Mutating a nanobody against the phosphocarrier protein HPr

The surface we are looking at combines a helical stretch bearing two methionines, a neighbouring strand with backbone groups available for hydrogen bonding, and a short polar loop. It belongs to HPr, a bacterial phosphocarrier protein, and the binder covering it is a nanobody.

Here is the target: MTEQTRTVLITNRRGLHARASAKFVTLASTQPCEVRVAKDGSTVTGTSIMGLMMLGAAMGDTITISAAGDGADVTVEALAALVEAKFGED

And here is the starting nanobody: EVQLVESGGGLVQPGGSLRLSCAASGFTSSSSSMSWVRQAPGKGLEWIGRIEDDGKIYYNPSLQSLVTISRDNSKNTLYLQMNSLRAEDTATYYCARYDKSTLEYAYWGQGTTVTVSS

Folding the sequences together gives this model.
């Protein structure tokens, strides 16, 4: 089992709030492998909107996206790209 | 059996202060990461802050000036002190316990309602 990770900077104005978390979960749920997201020693499943919100990631914070299994490298790149695109918001 | 019971909500005037309590049973509150969240009527959930098992506390930056989280280990109770309350702080306030096995906040209290109105 090969784990892939990406650490990304949160740059959208509202951070990982409910709407951004929902977009992340929508993408993560279509992936063939398990996704996890971590901040400040707290790790949540990447498919829980409430869990992602409760990480408390604000603009200027970093999060670490990880995935394990087949397609994990594509998965973390896709999710990192979503974060880098500011979840399609300001 | 894990239980979380919030209390201390009620009607308060704008500018007022309120301390909410979350009484934990069935586990030691200092052994878990715990969070406060709120939900205003007709709105989605908003994370307030969390206290980790090592005692570090993290706040939603937009609320940090208004709230203080603390824990009394002798009473197995988590607190949320709220100051300078405004109408937009009207919400149901919940505490929740993180579960390392599921990587989710699997245990929630029933909530306590705070109404800020003159």
């Amino acid at each position: 089992m090969t784990e892939q990770t990406r650490t990304v900077l949160i740059t959208n104005r509202r951070g990982l709030h409910a709407r951004a978390s929902a977009k992340f979960v929508t993408l993560a749920s279509t992936q063939p492998c398990e996704v996890r997201v971590a901040k400040d020693g707290s790790t949540v499943t990447g498919t829980s909107i409430m869990g992602l919100m409760m990480l408390g990631a604000a603009m200027g914070d970093t999060i670490t996206i990880s995935a394990a299994g087949d397609g994990a490298d594509v998965t973390v790149e896709a999710l990192a790209a979503l974060v880098e695109a500011k979840f399609g918001e300001d | 059996e894990v239980q979380l019971v919030e209390s201390g909500g009620g009607l308060v005037q704008p500018g007022g202060s309120l301390r909410l309590s979350c009484a934990a049973s069935g586990f030691t509150s200092s052994s878990s990461s715990m969070s406060w969240v709120r939900q205003a009527p007709g709105k989605g959930l908003e994370w307030i802050g969390r206290i980790e098992d090592d005692g570090k506390i993290y706040y939603n930056p937009s609320l940090q000036s208004l709230v203080t989280i603390s824990r009394d280990n002798s009473k197995n109770t988590l607190y949320l002190q709220m100051n300078s309350l405004r109408a937009e702080d009207t919400a149901t306030y919940y505490c929740a316990r993180y579960d390392k096995s599921t990587l989710e906040y699997a245990y929630w209290g029933q909530g306590t309602t705070v109404t800020v109105s003159s």

Numbering runs sequentially along each chain, without an antibody scheme. Every structure here is predicted, and every outcome is computed by scoring its interface rather than measured. We compare each mutant with the baseline, meaning the best design so far.

1. We begin in CDR2 with Arg50 to Ile. The arginine hydrogen-bonds to the backbone of the target's Met54 and Leu55, while sitting near the like charge of its Lys39. The mutant is far inferior by the score, and the nanobody can no longer be placed with confidence. Isoleucine's side chain cannot donate hydrogen bonds, which probably costs more than any relief of repulsion gains.

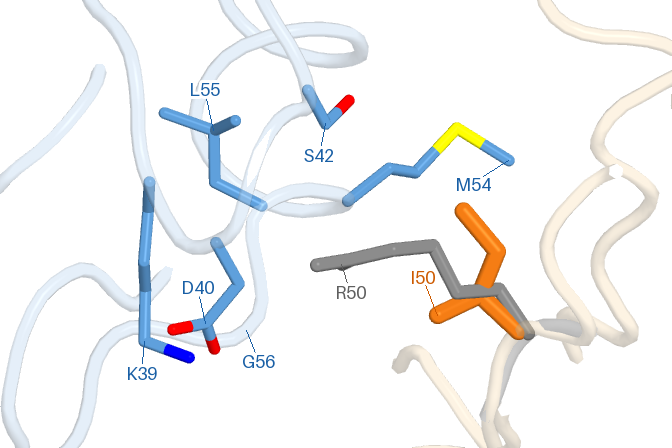
Arg50 to Ile is laid onto the earlier pose, with the old side chain gray, the new one orange, and target residues including Lys39, Met54 and Leu55 blue. Here and below, any dashes link polar atoms that lie close in one sampled model; some don't hold up in repeat predictions, and the text doesn't count them.

2. In CDR3, Tyr105 to Met replaces a ring that rests against the target's Met54. By the score, this is far inferior. No reliable pose emerges, so we can only infer that a flexible chain covers the target's methionine less well than a broad aromatic face.

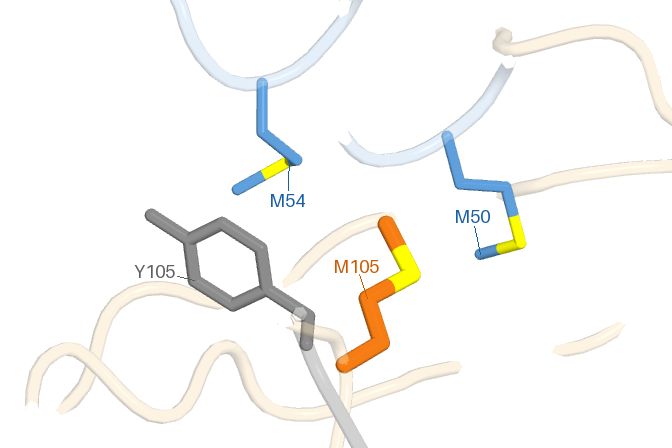
Tyr105 to Met appears with target Met50 and Met54.

3. Next door, Glu104 to His changes a residue lying against the target's Thr45 and Ser48. The result is far inferior to the baseline, with an uncertain binding geometry. Those two hydroxyl-bearing residues may suit a carboxylate better than a mostly neutral ring.

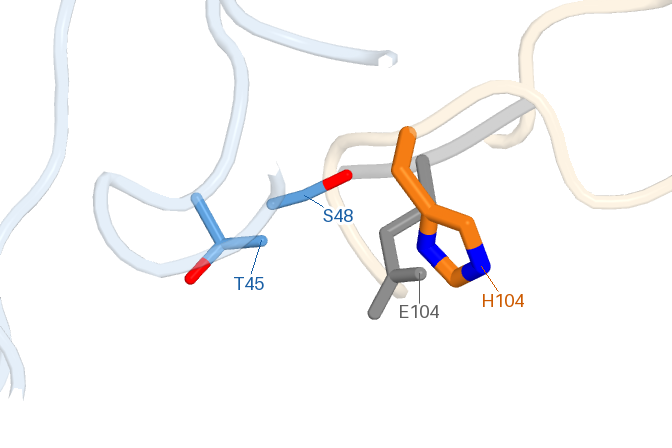
Glu104 to His is overlaid on the earlier pose beside target Thr45 and Ser48.

4. Now we have two mutations, Ser32 to Tyr and Tyr98 to Phe. The CDR1 serine has no consistent target contact, while the CDR3 tyrosine leans on the target's Thr43 and hydrogen-bonds to its backbone. The pair scores as far inferior and yields no trustworthy complex. Losing the tyrosine hydroxyl is a plausible cause, but so is the added bulk in CDR1.

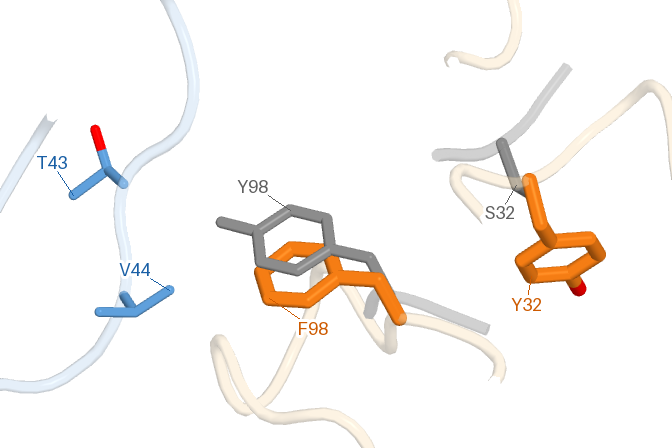
Tyr98 to Phe and Ser32 to Tyr are shown with target Thr43 and Val44.

5. Ala96 to Ile comes with Leu103 to Asn, both in CDR3. The alanine grazes the target's Met54. The leucine lies across the target's strand residues Arg36, Val44 and Thr45, and shares a backbone hydrogen bond with that threonine. This mutant is far inferior, and its placement is unresolved. Isoleucine may crowd the interface, or polar asparagine may replace the leucine's packing poorly.

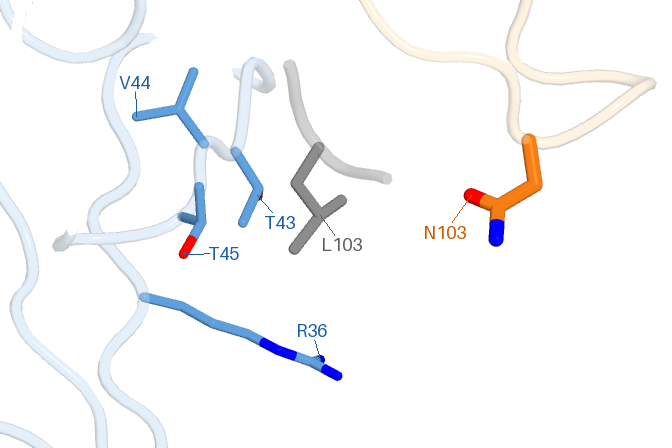
Leu103 to Asn is laid onto the earlier pose near target Arg36, Val44 and Thr45.

6. Leu103 to Ser and Glu104 to His alter adjacent residues that together cover the target's Arg36, Val44, Thr45 and Ser48. The score puts this mutant far below the baseline, and there is no dependable pose to inspect. The histidine is already damaging alone, so we cannot tell what the serine contributes.

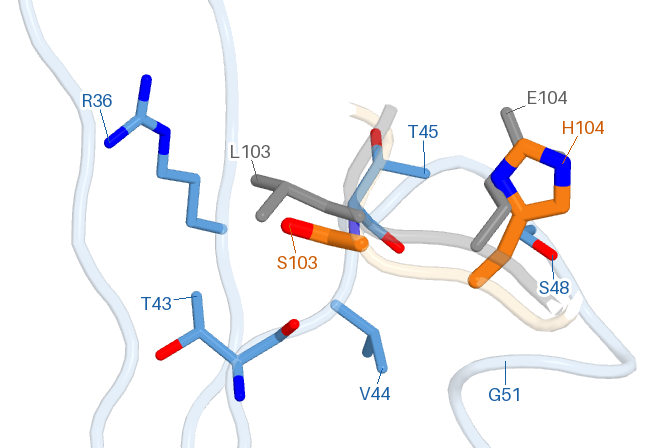
Leu103 to Ser and Glu104 to His are overlaid on the earlier pose by target Arg36, Thr45 and Ser48.

7. Back in CDR2, Glu52 to Leu replaces an acid that just brushes the target's Asp40 and Ser42. This mutant is superior by the score and becomes the baseline. Leucine settles against the target's loop at Gly41, and the binder's Arg50 gains contact with target Ser42. Glycine leaves its backbone accessible to a nonpolar side chain, and removing a negative charge near the aspartate probably helps too.

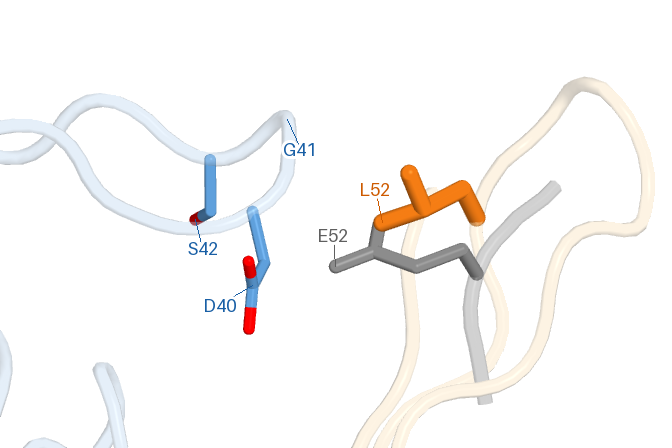
Glu52 to Leu is shown with target Asp40, Gly41 and Ser42.

8. With Leu52 carried forward, Tyr105 to Glu changes the ring beside the target's Met54. The outcome is far inferior, with no convincing arrangement of the two proteins. A carboxylate is an unlikely partner for a nonpolar methionine. Since methionine also fares badly at this binder position, the ring's shape may matter as well as its hydrophobicity.

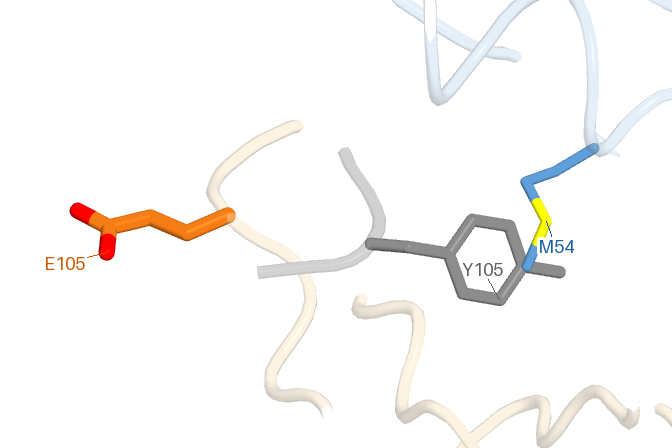
Tyr105 to Glu is placed on the earlier pose next to target Met54.

9. Leu103 to Met swaps the side chain spanning the target's Arg36, Val44 and Thr45. The score is essentially unchanged, and the baseline keeps leucine. Methionine touches the same residues and preserves the backbone hydrogen bond to target Thr45, suggesting that another nonpolar chain of similar size can do this job.

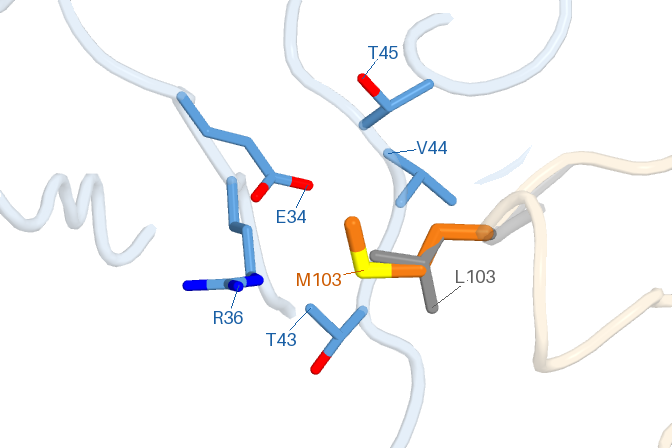
Leu103 to Met appears among target residues including Arg36, Val44 and Thr45.

10. Ser35 to Tyr in CDR1 accompanies Tyr58 to Thr in CDR2. The serine hardly reaches the target's Met54, whereas the tyrosine rests on its Asp40. Together they are far inferior by the score, and the predicted docking is unreliable. A large ring may not fit in the serine's place, or threonine may fall short of the target's loop.

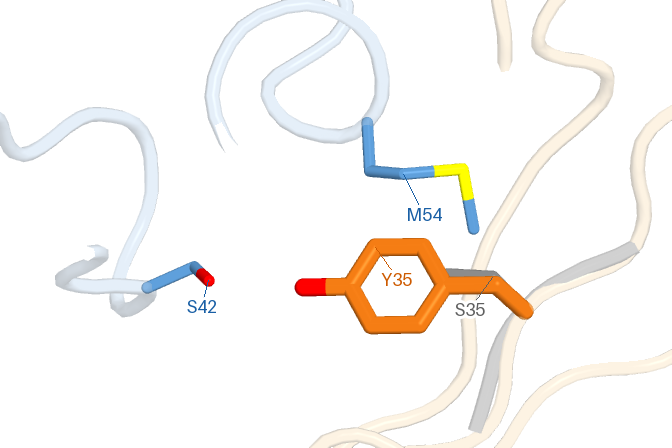
Ser35 to Tyr is overlaid on the earlier pose with target Ser42 and Met54.

11. Consider Leu52 to His with Tyr98 to Thr. The leucine covers the target's Gly41, and the tyrosine touches and hydrogen-bonds to its Thr43. We get a far inferior mutant whose contacts cannot be read with confidence. Threonine keeps a hydroxyl but probably lacks the reach to use it, although the histidine could also be responsible.

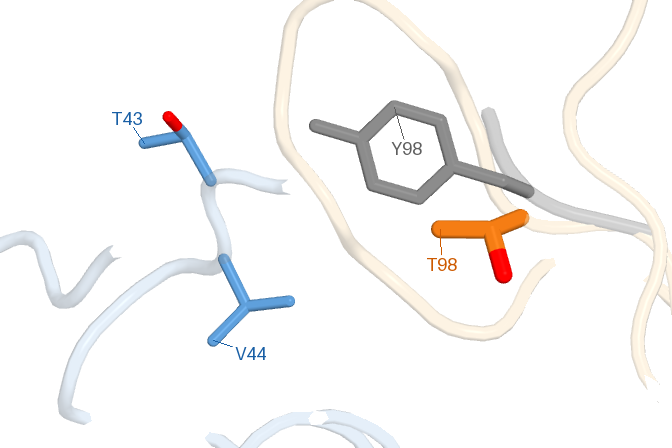
Tyr98 to Thr is laid onto the earlier pose beside target Thr43 and Val44.

12. Tyr58 to Lys puts a positive charge in place of the ring touching the target's Asp40. It proves far inferior by the score. You might expect a salt bridge, but there is no credible pose to support one. The flat ring perhaps supports this loop in a way that a mobile, well-hydrated lysine cannot.

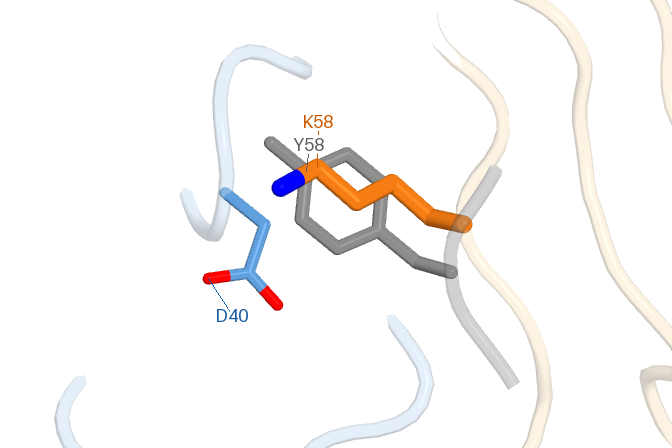
Tyr58 to Lys is shown with target Asp40.

13. We turn to Arg50 to Phe. In the current baseline, the arginine hydrogen-bonds to the backbone of the target's Lys39, Met54 and Leu55, and presses against its Ser42 and Leu55. The mutant is far inferior and has no well-defined placement. As with isoleucine, a nonpolar surface seems unable to stand in for those hydrogen bonds.

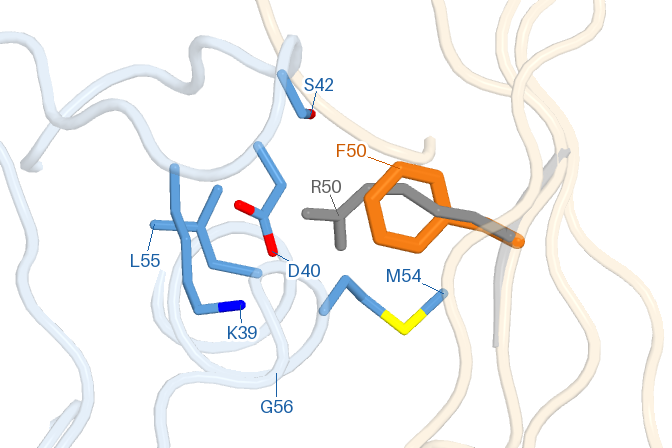
Arg50 to Phe is overlaid on the earlier pose near target Lys39, Ser42, Met54 and Leu55.

14. Leu52 to Thr puts a shorter, more polar residue where leucine meets the target's Gly41. By the score it is inferior, so leucine stays. Threonine only skims that glycine, and the binder's Arg50 stops packing against target Leu55. Leucine may therefore both reach the loop and help position the arginine.

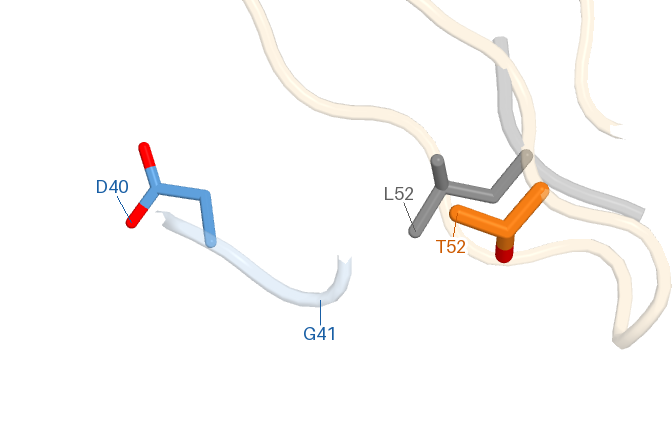
Leu52 to Thr appears beside target Asp40 and Gly41.

15. Ile57 to Thr changes a CDR2 residue that makes no sustained contact with the target. The mutant is superior by the score, and Thr57 joins Leu52 in the baseline. Threonine makes no regular contact either, so the contacts do not explain this gain.

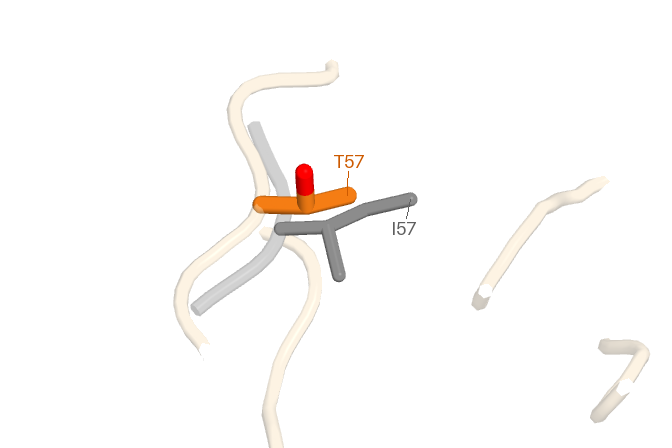
Ile57 to Thr is shown with no target residue close enough to draw.

16. Arg50 to Trp is paired with Leu103 to Ile. The arginine bonds to the target's backbone at Lys39, Met54 and Leu55, and the leucine covers its Arg36, Val44 and Thr45. This combination is far inferior, leaving the pose in doubt. The other arginine replacements make tryptophan the likelier culprit, but the isoleucine is not tested separately.

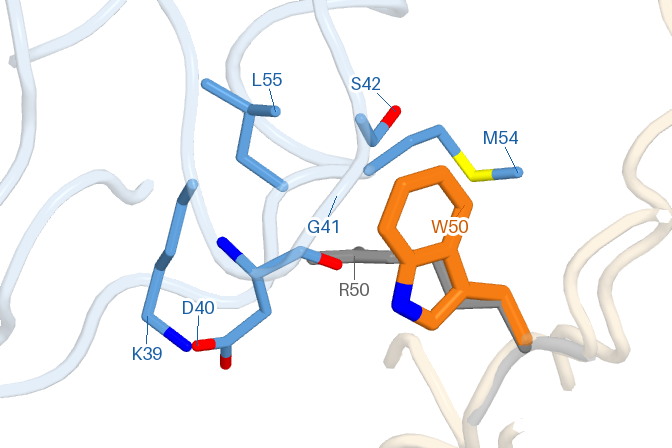
Arg50 to Trp is placed on the earlier pose among target residues including Lys39, Met54 and Leu55.

17. In CDR3, Thr102 to Val comes with Glu104 to Asp. The threonine lightly touches the target's Thr45, and the glutamate lies against its Thr45 and Ser48. The score rates this mutant superior, and both mutations enter the baseline. Valine remains at the fringe, while Asp104 hydrogen-bonds to the target's Ser48 and the backbone of its Gly51. The shorter acid seems better placed for these partners, though we cannot separate its effect from the valine's.

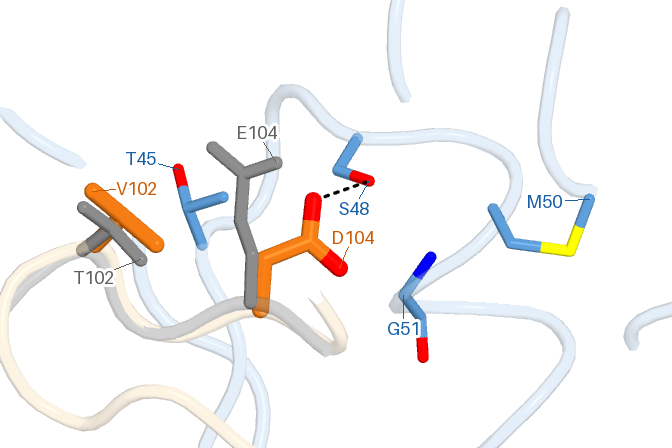
Glu104 to Asp and Thr102 to Val are shown with target Thr45, Ser48, Met50 and Gly51.

18. Leu52 to Thr and Tyr98 to Val change the residues that meet the target's Gly41 and Thr43, respectively. The pair is far inferior to the baseline, and no firm pose is predicted. Threonine alone brings a smaller loss in an earlier baseline, which suggests an added cost from removing the tyrosine's ring and hydrogen bond.

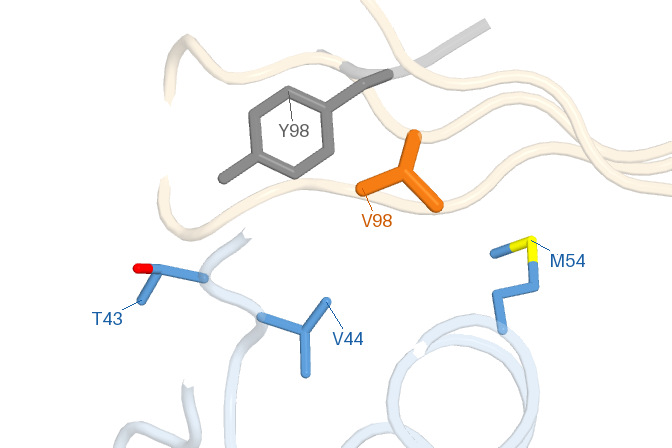
Tyr98 to Val appears with target Thr43, Val44 and Met54.

19. Leu52 to Gln is combined with Asp104 to Glu. The leucine sits on the target's Gly41, and the aspartate bonds to its Ser48 and Gly51. This mutant is inferior by the score, and neither mutation is kept. Glutamine gains a hydrogen bond to the backbone of target Asp40, but the binder's Arg50 loses its packing against target Leu55. Glutamate returns to resting on target Thr45 and Ser48, without the aspartate's hydrogen bonds. Either change could account for the loss.

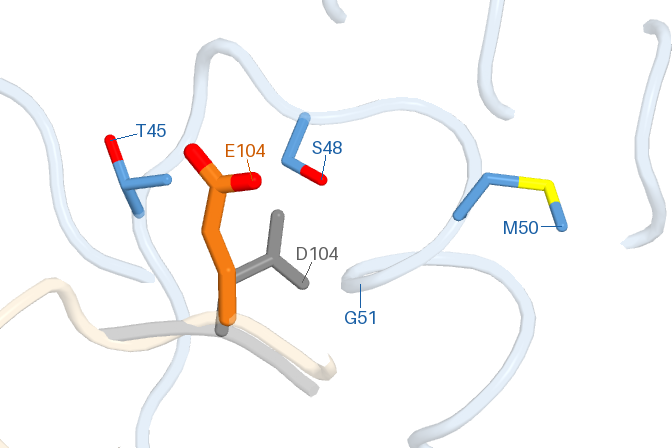
Asp104 to Glu is shown beside target Thr45, Ser48, Met50 and Gly51.

The best design overall is thus mutant 17, carrying Glu52 to Leu, Ile57 to Thr, Thr102 to Val and Glu104 to Asp. It is far superior to the start by the score, and its interface is predicted with moderate confidence.

Here is its sequence: EVQLVESGGGLVQPGGSLRLSCAASGFTSSSSSMSWVRQAPGKGLEWIGRILDDGKTYYNPSLQSLVTISRDNSKNTLYLQMNSLRAEDTATYYCARYDKSVLDYAYWGQGTTVTVSS

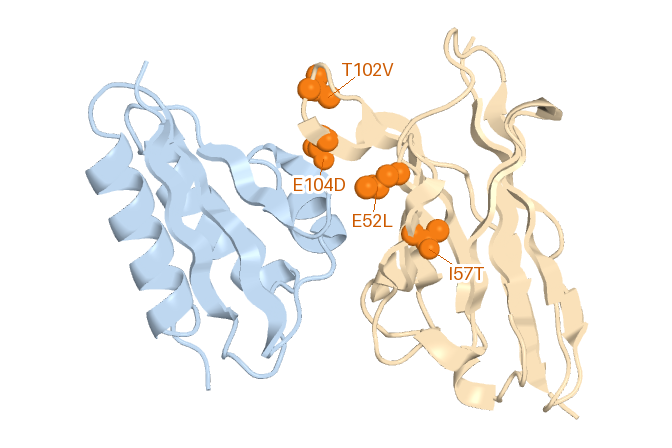
The whole final complex shows the target in pale blue and the binder in pale orange, with side chains that differ from the start as orange spheres.

So what does HPr want from a binder? Over the target's Met50 and Met54, the predictions favor an aromatic and nonpolar cover. The binder's Tyr105 supplies part of it, along with the framework's Val37, Leu45, Trp47 and Trp108, which are never varied here. The predictions also favor hydrogen bonds to the target's backbone, from the binder's Arg50 despite the nearby lysine, and apparently from its Tyr98, although that residue changes only in pairs.

Along the target's strands, they favor leucine or methionine at binder position 103. At the polar loop they favor the binder's Leu52 and Tyr58, and near target Ser48 and Gly51 a short acid, the binder's Asp104, whose gain comes jointly with Val102. The binder's Thr57 helps for reasons we cannot see.

To preserve predicted binding, avoid hydrophobic replacements for the binder's Arg50, removal of its interface tyrosines, histidine at position 104, and glutamate or threonine at position 52.